Redesigning a minibinder for a zinc-binding protein from Bacteroidia

The target was a zinc-binding protein from Bacteroidia, or possibly one domain of it: MEAKLSGCDKKSVKVVFACSGTADVGELSDLVARKLQKKMKVQMKCLASVGAGVPEMIDSIRGAKILVIDGCSKDCGKLILCKNEISDFTHLRLTELGYTKGATLADAHNVDAVYEVASALL

The starting design was a 68-residue minibinder: SLAYRTEILQRSLAEANQVETLEEMAALRDKYIAEIEEDAAEEDKEPLIRMVRAIERIHTFGIEARNQ

Modelled complex:
């Protein structure tokens, strides 16, 4: 119990990644991540740097509270983190929320709704 | 706790993906809000209720779009 409540400075750091592919759900994931950074104490970081295995990026997120937002079942963001041995993260897949790839507007209504779900996970 | 919030999310989505009507969605929302009010730690209540209402909005939009 007390270990769970012990402060860890890395756990106070909150990071969000979005797999910002060209699909509509990818655009939605990107806009949500940007809103999280604007409205909360959350840093949106570069998923490409993780994919490239940049050591200082990997070191900077190890132990942080991480949310990964993927648009569809390809789970590119999740796979990139796992490939680089980062497995301690929360994953949100937009098609699992009820959105359909190819039929999803990345408008303010949807951004606001996904933001509410995502913010509860951070 | 994050574990609790994630469990509520996963369970509510599994049910939400099976509802077909606005009446079913409203009942699901009310069920989860009631559970959260009774069981959740105080710091989790507002975030989880907002999350459940957001899930309702997402599915309501889809139901209405299919009915046009």
């Amino acid at each position: 119990m007390e270990a769970k409540l012990s402060g860890c400075d890395k756990k106070s750091v909150k990071v969000v990644f979005a797999c910002s592919g060209t699909a509509d759900v990818g655009e939605l994931s990107d806009l949500v991540a940007r809103k999280l950074q604007k409205k909360m104490k959350v840093q949106m970081k570069c998923l490409a740097s993780v994919g490239a295995g940049v050591p200082e990026m990997i070191d900077s997120i190890r132990g942080a509270k991480i949310l990964v937002i993927d648009g569809c079942s390809k789970d590119c963001g999740k796979l990139i983190l796992c490939k680089n041995e980062i497995s301690d993260f929360t994953h949100l897949r937009l098609t699992e929320l009820g959105y359909t790839k190819g039929a999803t507007l990345a408008d303010a209504h949807n951004v606001d709704a996904v933001y509410e779900v995502a913010s509860a996970l951070l | 706790s994050l574990a609790y919030r994630t469990e509520i999310l996963q369970r509510s989505l599994a049910e939400a993906n099976q509802v077909e009507t606005l009446e079913e969605m409203a009942a699901l929302r009310d069920k989860y809000i009631a559970e959260i009010e009774e069981d959740a730690a105080e710091e989790d209540k507002e975030p989880l209720i907002r999350m459940v209402r957001a899930i309702e909005r997402i599915h309501t939009f889809g139901i209405e779009a299919r009915n046009q």

All structures and outcomes here were computed, with predicted complexes judged at their interface, and none were measured.

The first variant combined L2→M and L9→H in the binder's first helix, and its predicted effect on binding was neutral. M2 kept leucine's contact with target L121 and also reached K65 and L122. The more polar H9 held on to target L121 but lost V117. Gains and losses may have balanced, and the starting design stayed in place.

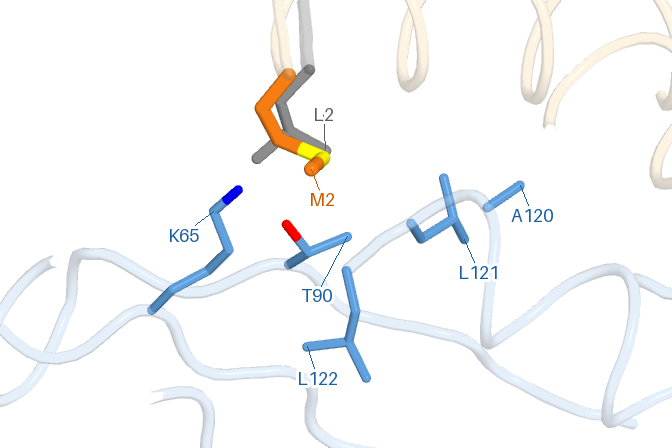
L2→M near target K65, L121 and L122, with the old side chain in gray, the new one in orange and target residues in blue. Each close-up shows one of several predicted models, with close polar atoms joined by dashes; the text goes by what most predictions agree on, which may be fewer bonds.

The L2→A and H59→Y variant was expected to bind far more weakly than the starting design. The small A2 lost target L121 and only grazed K65. In the third helix, Y59 leaned against target L97 but lacked histidine's hydrogen bond to its backbone. That bond had also vanished in the neutral first variant, so its loss alone seemed an unlikely explanation.

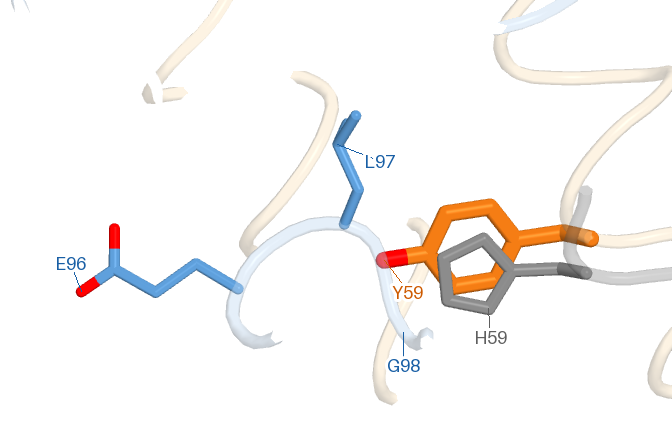
H59→Y beside target E96, L97 and G98.

The predicted effect of R50→Y with M51→A was weaker binding. R50 had formed a salt bridge with target E116, which the uncharged tyrosine merely brushed. M51 had rested on target V117 and A120, and alanine was too short to do more than skim them. Binder L9 and P47 also lost contact with that pair, suggesting a looser fit along this target helix.

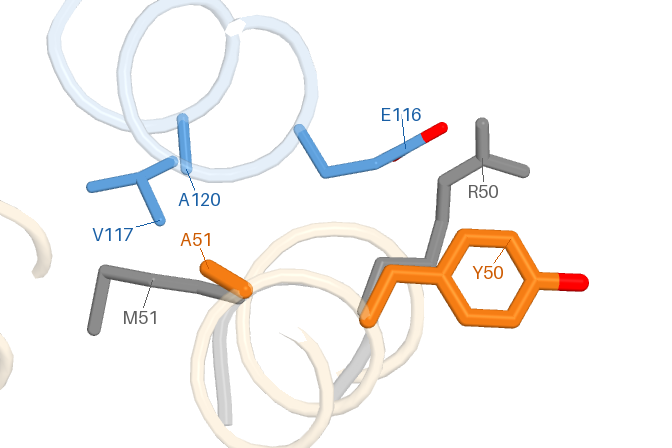
M51→A and R50→Y facing target E116, V117 and A120.

With R5→K and M51→I, predicted binding deteriorated sharply. K5 kept the hydrogen bond to the backbone of target A120, but put its positive charge near the target's K65. I51 retained V117 and A120 and added L121, while binder L2 came away from target L121 and binder A54 from target A113. Charge repulsion or the stiffer, branched isoleucine could have been responsible.

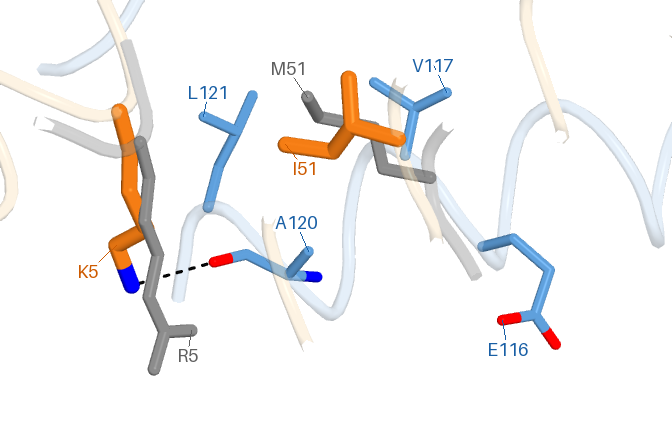
M51→I and R5→K with target E116, V117, A120 and L121.

L9→M, I55→Y and I58→Q together produced much weaker modelled binding. The binder shifted on the target. M9 lost target V117, and the bulky Y55 met target L97 where isoleucine had hardly touched V117. I58 had nestled among target L97, Y99 and A113, whereas the polar Q58 reached only G98 and Y99. Disrupted hydrophobic packing was a plausible cause, though no single change could be blamed.

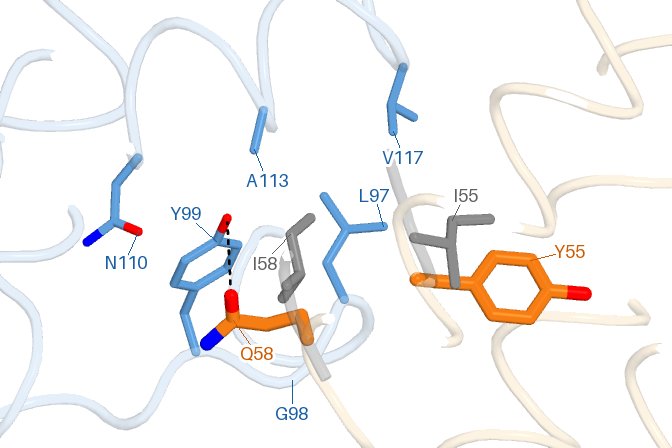
I58→Q and I55→Y near target L97, G98, Y99, A113 and V117.

With N17→H, D39→E and F61→Q, the binder was predicted to grip the target better. N17 had only grazed the target, but H17 formed a hydrogen bond to the backbone of its E96. Q61 made another to target N110, where phenylalanine had found no steady partner. Position 39, in the second helix, stayed clear of the target. The new polar contacts probably helped, and all three changes were carried forward in the best design so far.

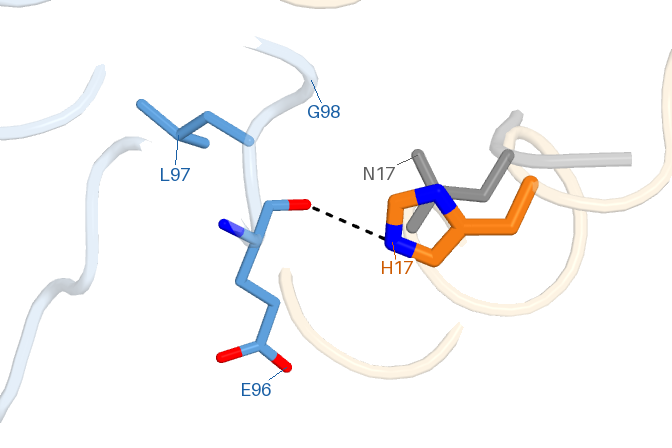
N17→H beside target E96, L97 and G98.

As far as predicted binding went, H17→G, R50→L and Q61→R were neutral together. G17 gave up the hydrogen bond to target E96, and L50 gave up the salt bridge with target E116. R61 kept the bond to target N110, lay against H109 and formed a salt bridge with D107. Its longer, charged side chain may have offset the losses, but the variant was not adopted.

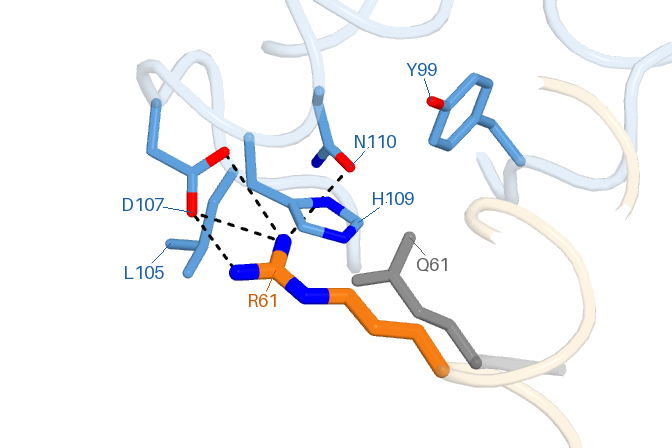
Q61→R among target Y99, D107, H109 and N110.

The T6→I and L9→F variant was expected to bind more strongly than the best design so far. T6 had scarcely reached target L121, while I6 settled against T90 on a target strand. F9 kept leucine's contacts with target V117 and L121 and extended to L92 and L97. The broad aromatic ring seemed to cover this hydrophobic patch more fully, although the two changes shared the credit. Both were carried forward.

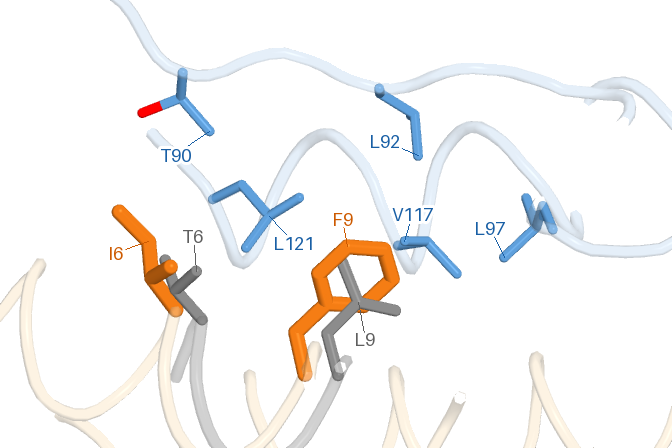
L9→F and T6→I against target T90, L92, L97, V117 and L121.

The computed effect of L2→R, Y4→S and I6→F was neither stronger nor weaker binding. R2 left target L121 and lay along K65, bringing two positive charges together without an evident net penalty. F6 took over isoleucine's contact with target T90, and position 4 had no steady contact either way. The best design so far was unchanged.

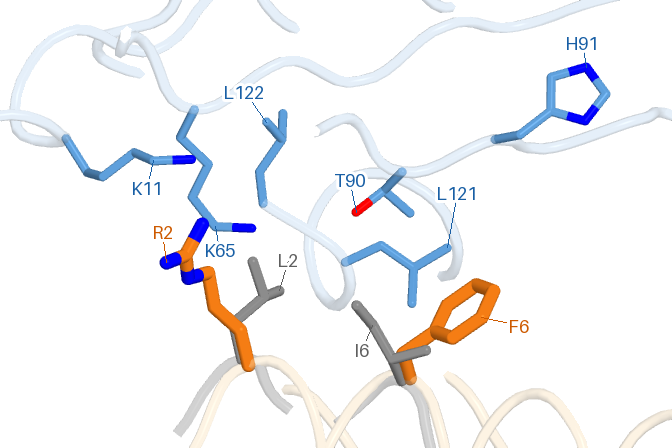
L2→R and I6→F near target K65, T90 and L121.

With A3→V and R57→Q, predicted binding held steady. Position 3 stayed off the target. R57 had only skimmed target D112, A113 and E116, whereas Q57 rested against H109 and hydrogen bonded to it. Binder A54 lost its contact with target E116, however, and the new bond brought no net gain, so neither change was kept.

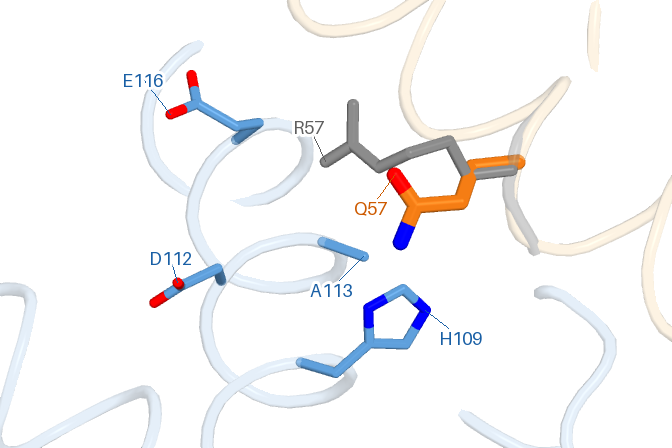
R57→Q with target H109, D112, A113 and E116.

A3→P, R57→E and I58→R produced weaker modelled binding. P3 made no steady contact, and E57 hydrogen bonded to target H109, as glutamine had. R58 kept target G98 and Y99 but lost L97 and A113, and binder A54 and H59 lost contacts too. A long, charged side chain probably suited this largely nonpolar spot poorly, though a negative E57 near target D112 and E116 might also have hurt.

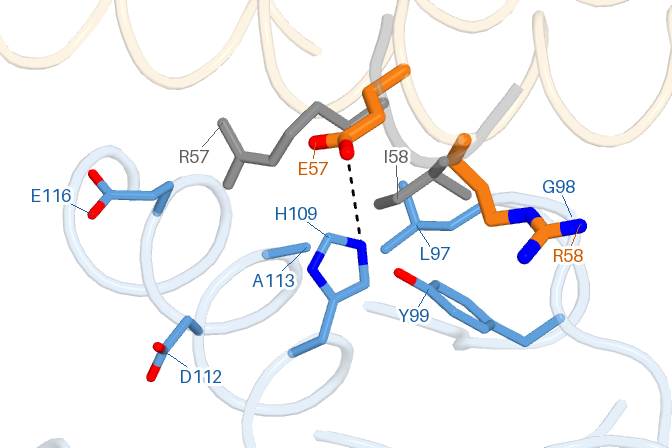
I58→R and R57→E near target L97, Y99, H109 and A113.

With F9→I and I58→L, the binder was predicted to grip the target far worse. I9 still touched target V117 and L121 but fell short of L92 and L97. L58 kept target Y99 and A113 while losing L97 and G98, and binder H59 lost its hydrogen bond to L97. Both replacements were hydrophobic, which suggested that size and shape mattered as well as greasiness.

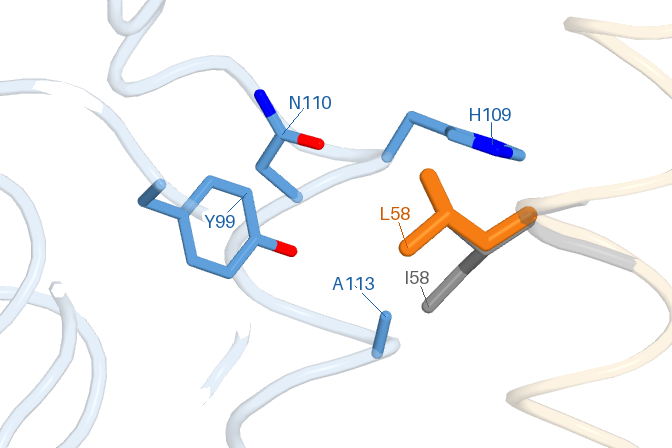
I58→L near target Y99, H109, N110 and A113, with the old binder laid onto the new pose.

For predicted binding, A3→D with I6→F was neutral. D3 found no steady partner, and F6 again sat against target T90, just as isoleucine did. Position 6 appeared to accept either hydrophobic side chain, and the best design so far kept I6.

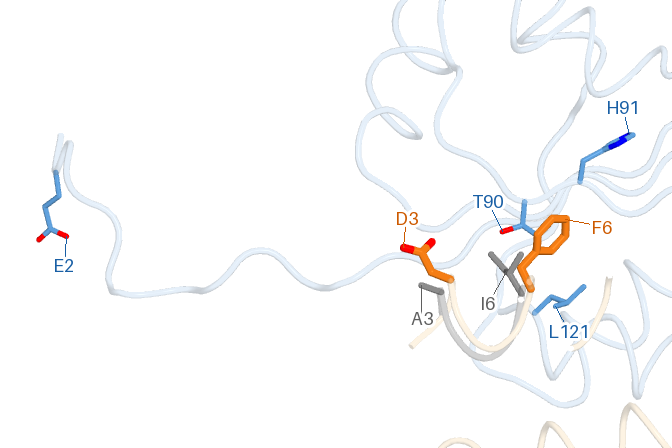
I6→F and A3→D with target E2, T90, H91 and L121.

The L2→Y and P47→R variant was expected to bind on par with the best design so far. Y2 traded target L121 for contact with K65 and a hydrogen bond to T90. R47 kept target A120 and bonded to the backbone of S119. However, binder R47 and R5 now lay near target K14 and K65, respectively, and binder F9 lost target L97. These costs may have cancelled the new bonds, and the variant was set aside.

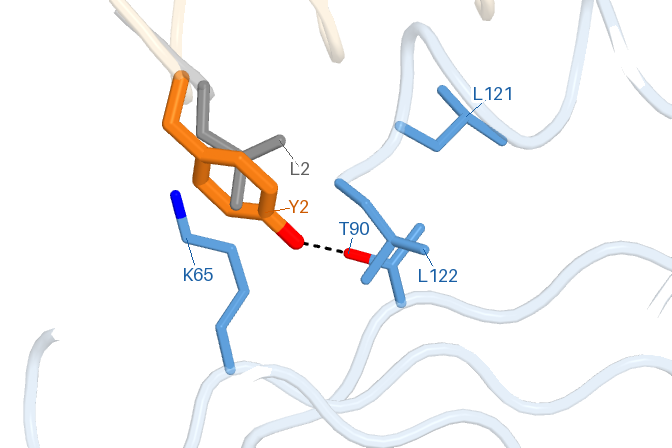
L2→Y near target K65, T90, L121 and L122.

The expected effect of F9→P with I55→E was much weaker binding. The prediction could not place the binder reliably, so there were no new contacts to interpret. Proline removed the ring that had spanned target L92, L97, V117 and L121, and it tends to break helices. Glutamate put a charge where I55 had lightly touched the hydrophobic target residues L97 and V117. Either could have undone the interface.

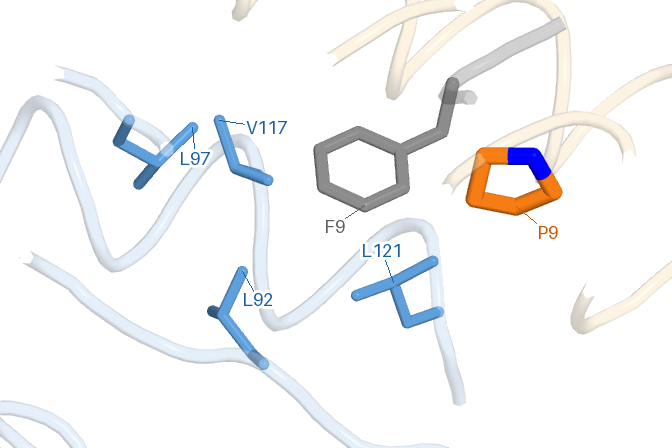
F9→P with target L92, L97, V117 and L121.

With T60→N and G62→F, predicted binding improved over the best design so far. Position 60 had no steady target contact before or after. G62 had none either, but F62 lay against G98 and Y99 in a target loop. Binder I58 lost target L97 and G98, and binder Q61 lost a hydrogen bond to target H109. The added aromatic surface probably outweighed these losses, though it was not tested alone. Both changes were carried forward.

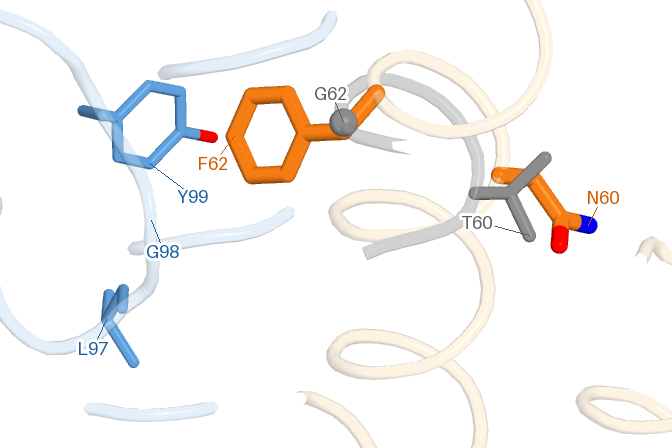
G62→F and T60→N beside target L97, G98 and Y99.

H17→N and H59→R left modelled binding essentially unaltered. N17 only brushed target E96 and R59 found no steady partner, so both histidines' hydrogen bonds to the target backbone disappeared. Binder I58 regained target L97, which may have compensated. Those bonds seemed dispensable here, and the changes were not kept.

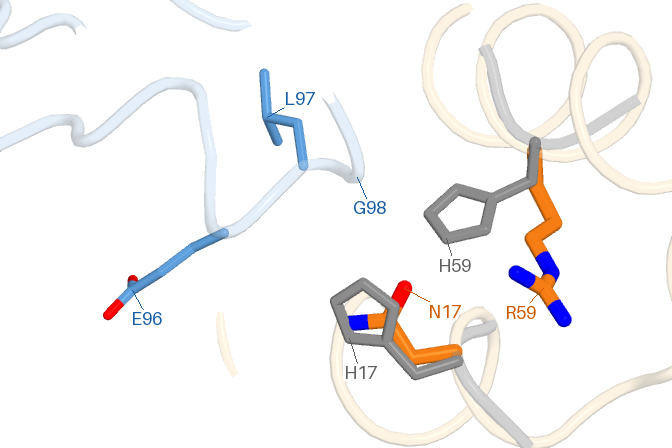
H17→N and H59→R near target E96, L97 and G98.

The best design overall carried T6→I, L9→F, N17→H, D39→E, T60→N, F61→Q and G62→F. It had a confidently modelled interface and was predicted to bind far better than the starting design: SLAYRIEIFQRSLAEAHQVETLEEMAALRDKYIAEIEEEAAEEDKEPLIRMVRAIERIHNQFIEARNQ

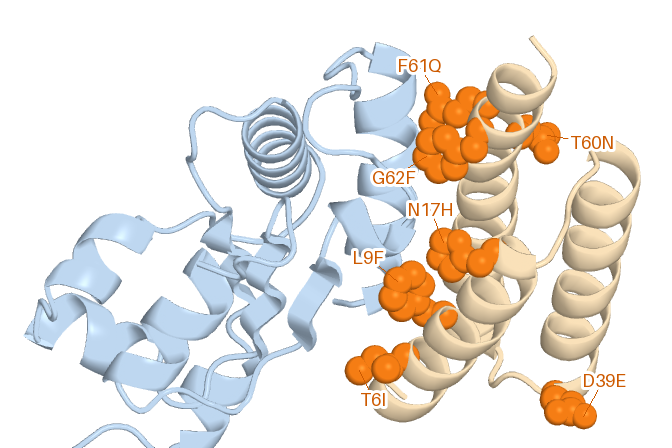
The whole final complex, with the target in pale blue, the binder in pale orange and side chains that differ from the start as orange spheres.

For this target, the predictions favored well-fitted hydrophobic side chains on the binder's first and third helices. They preferred phenylalanine at binder position 9, spanning target L92, L97, V117 and L121, with isoleucine or phenylalanine at 6 against T90. They also favored methionine at 51 over target V117 and A120, isoleucine at 58 against Y99 and A113, and phenylalanine at 62 on the G98 and Y99 loop. Since changes always came in groups, each preference remains an inference.

Polar contacts appeared more interchangeable. Binder H17 and H59 bonded to the target backbone and R50 paired with target E116, but each could be replaced in some combination without a predicted loss. Glutamine or arginine at binder position 61 reached target N110, and position 2 tolerated several large side chains.

The predictions argued against variants that replaced binder M51 or I58, even conservatively, or gave up F9 for isoleucine or proline. Tyrosine or glutamate at 55, alanine at 2, tyrosine at 59 and lysine at 5 also appeared only in much poorer variants. Overall, the models favored preserving the hydrophobic fit and extending it onto neighboring target surface.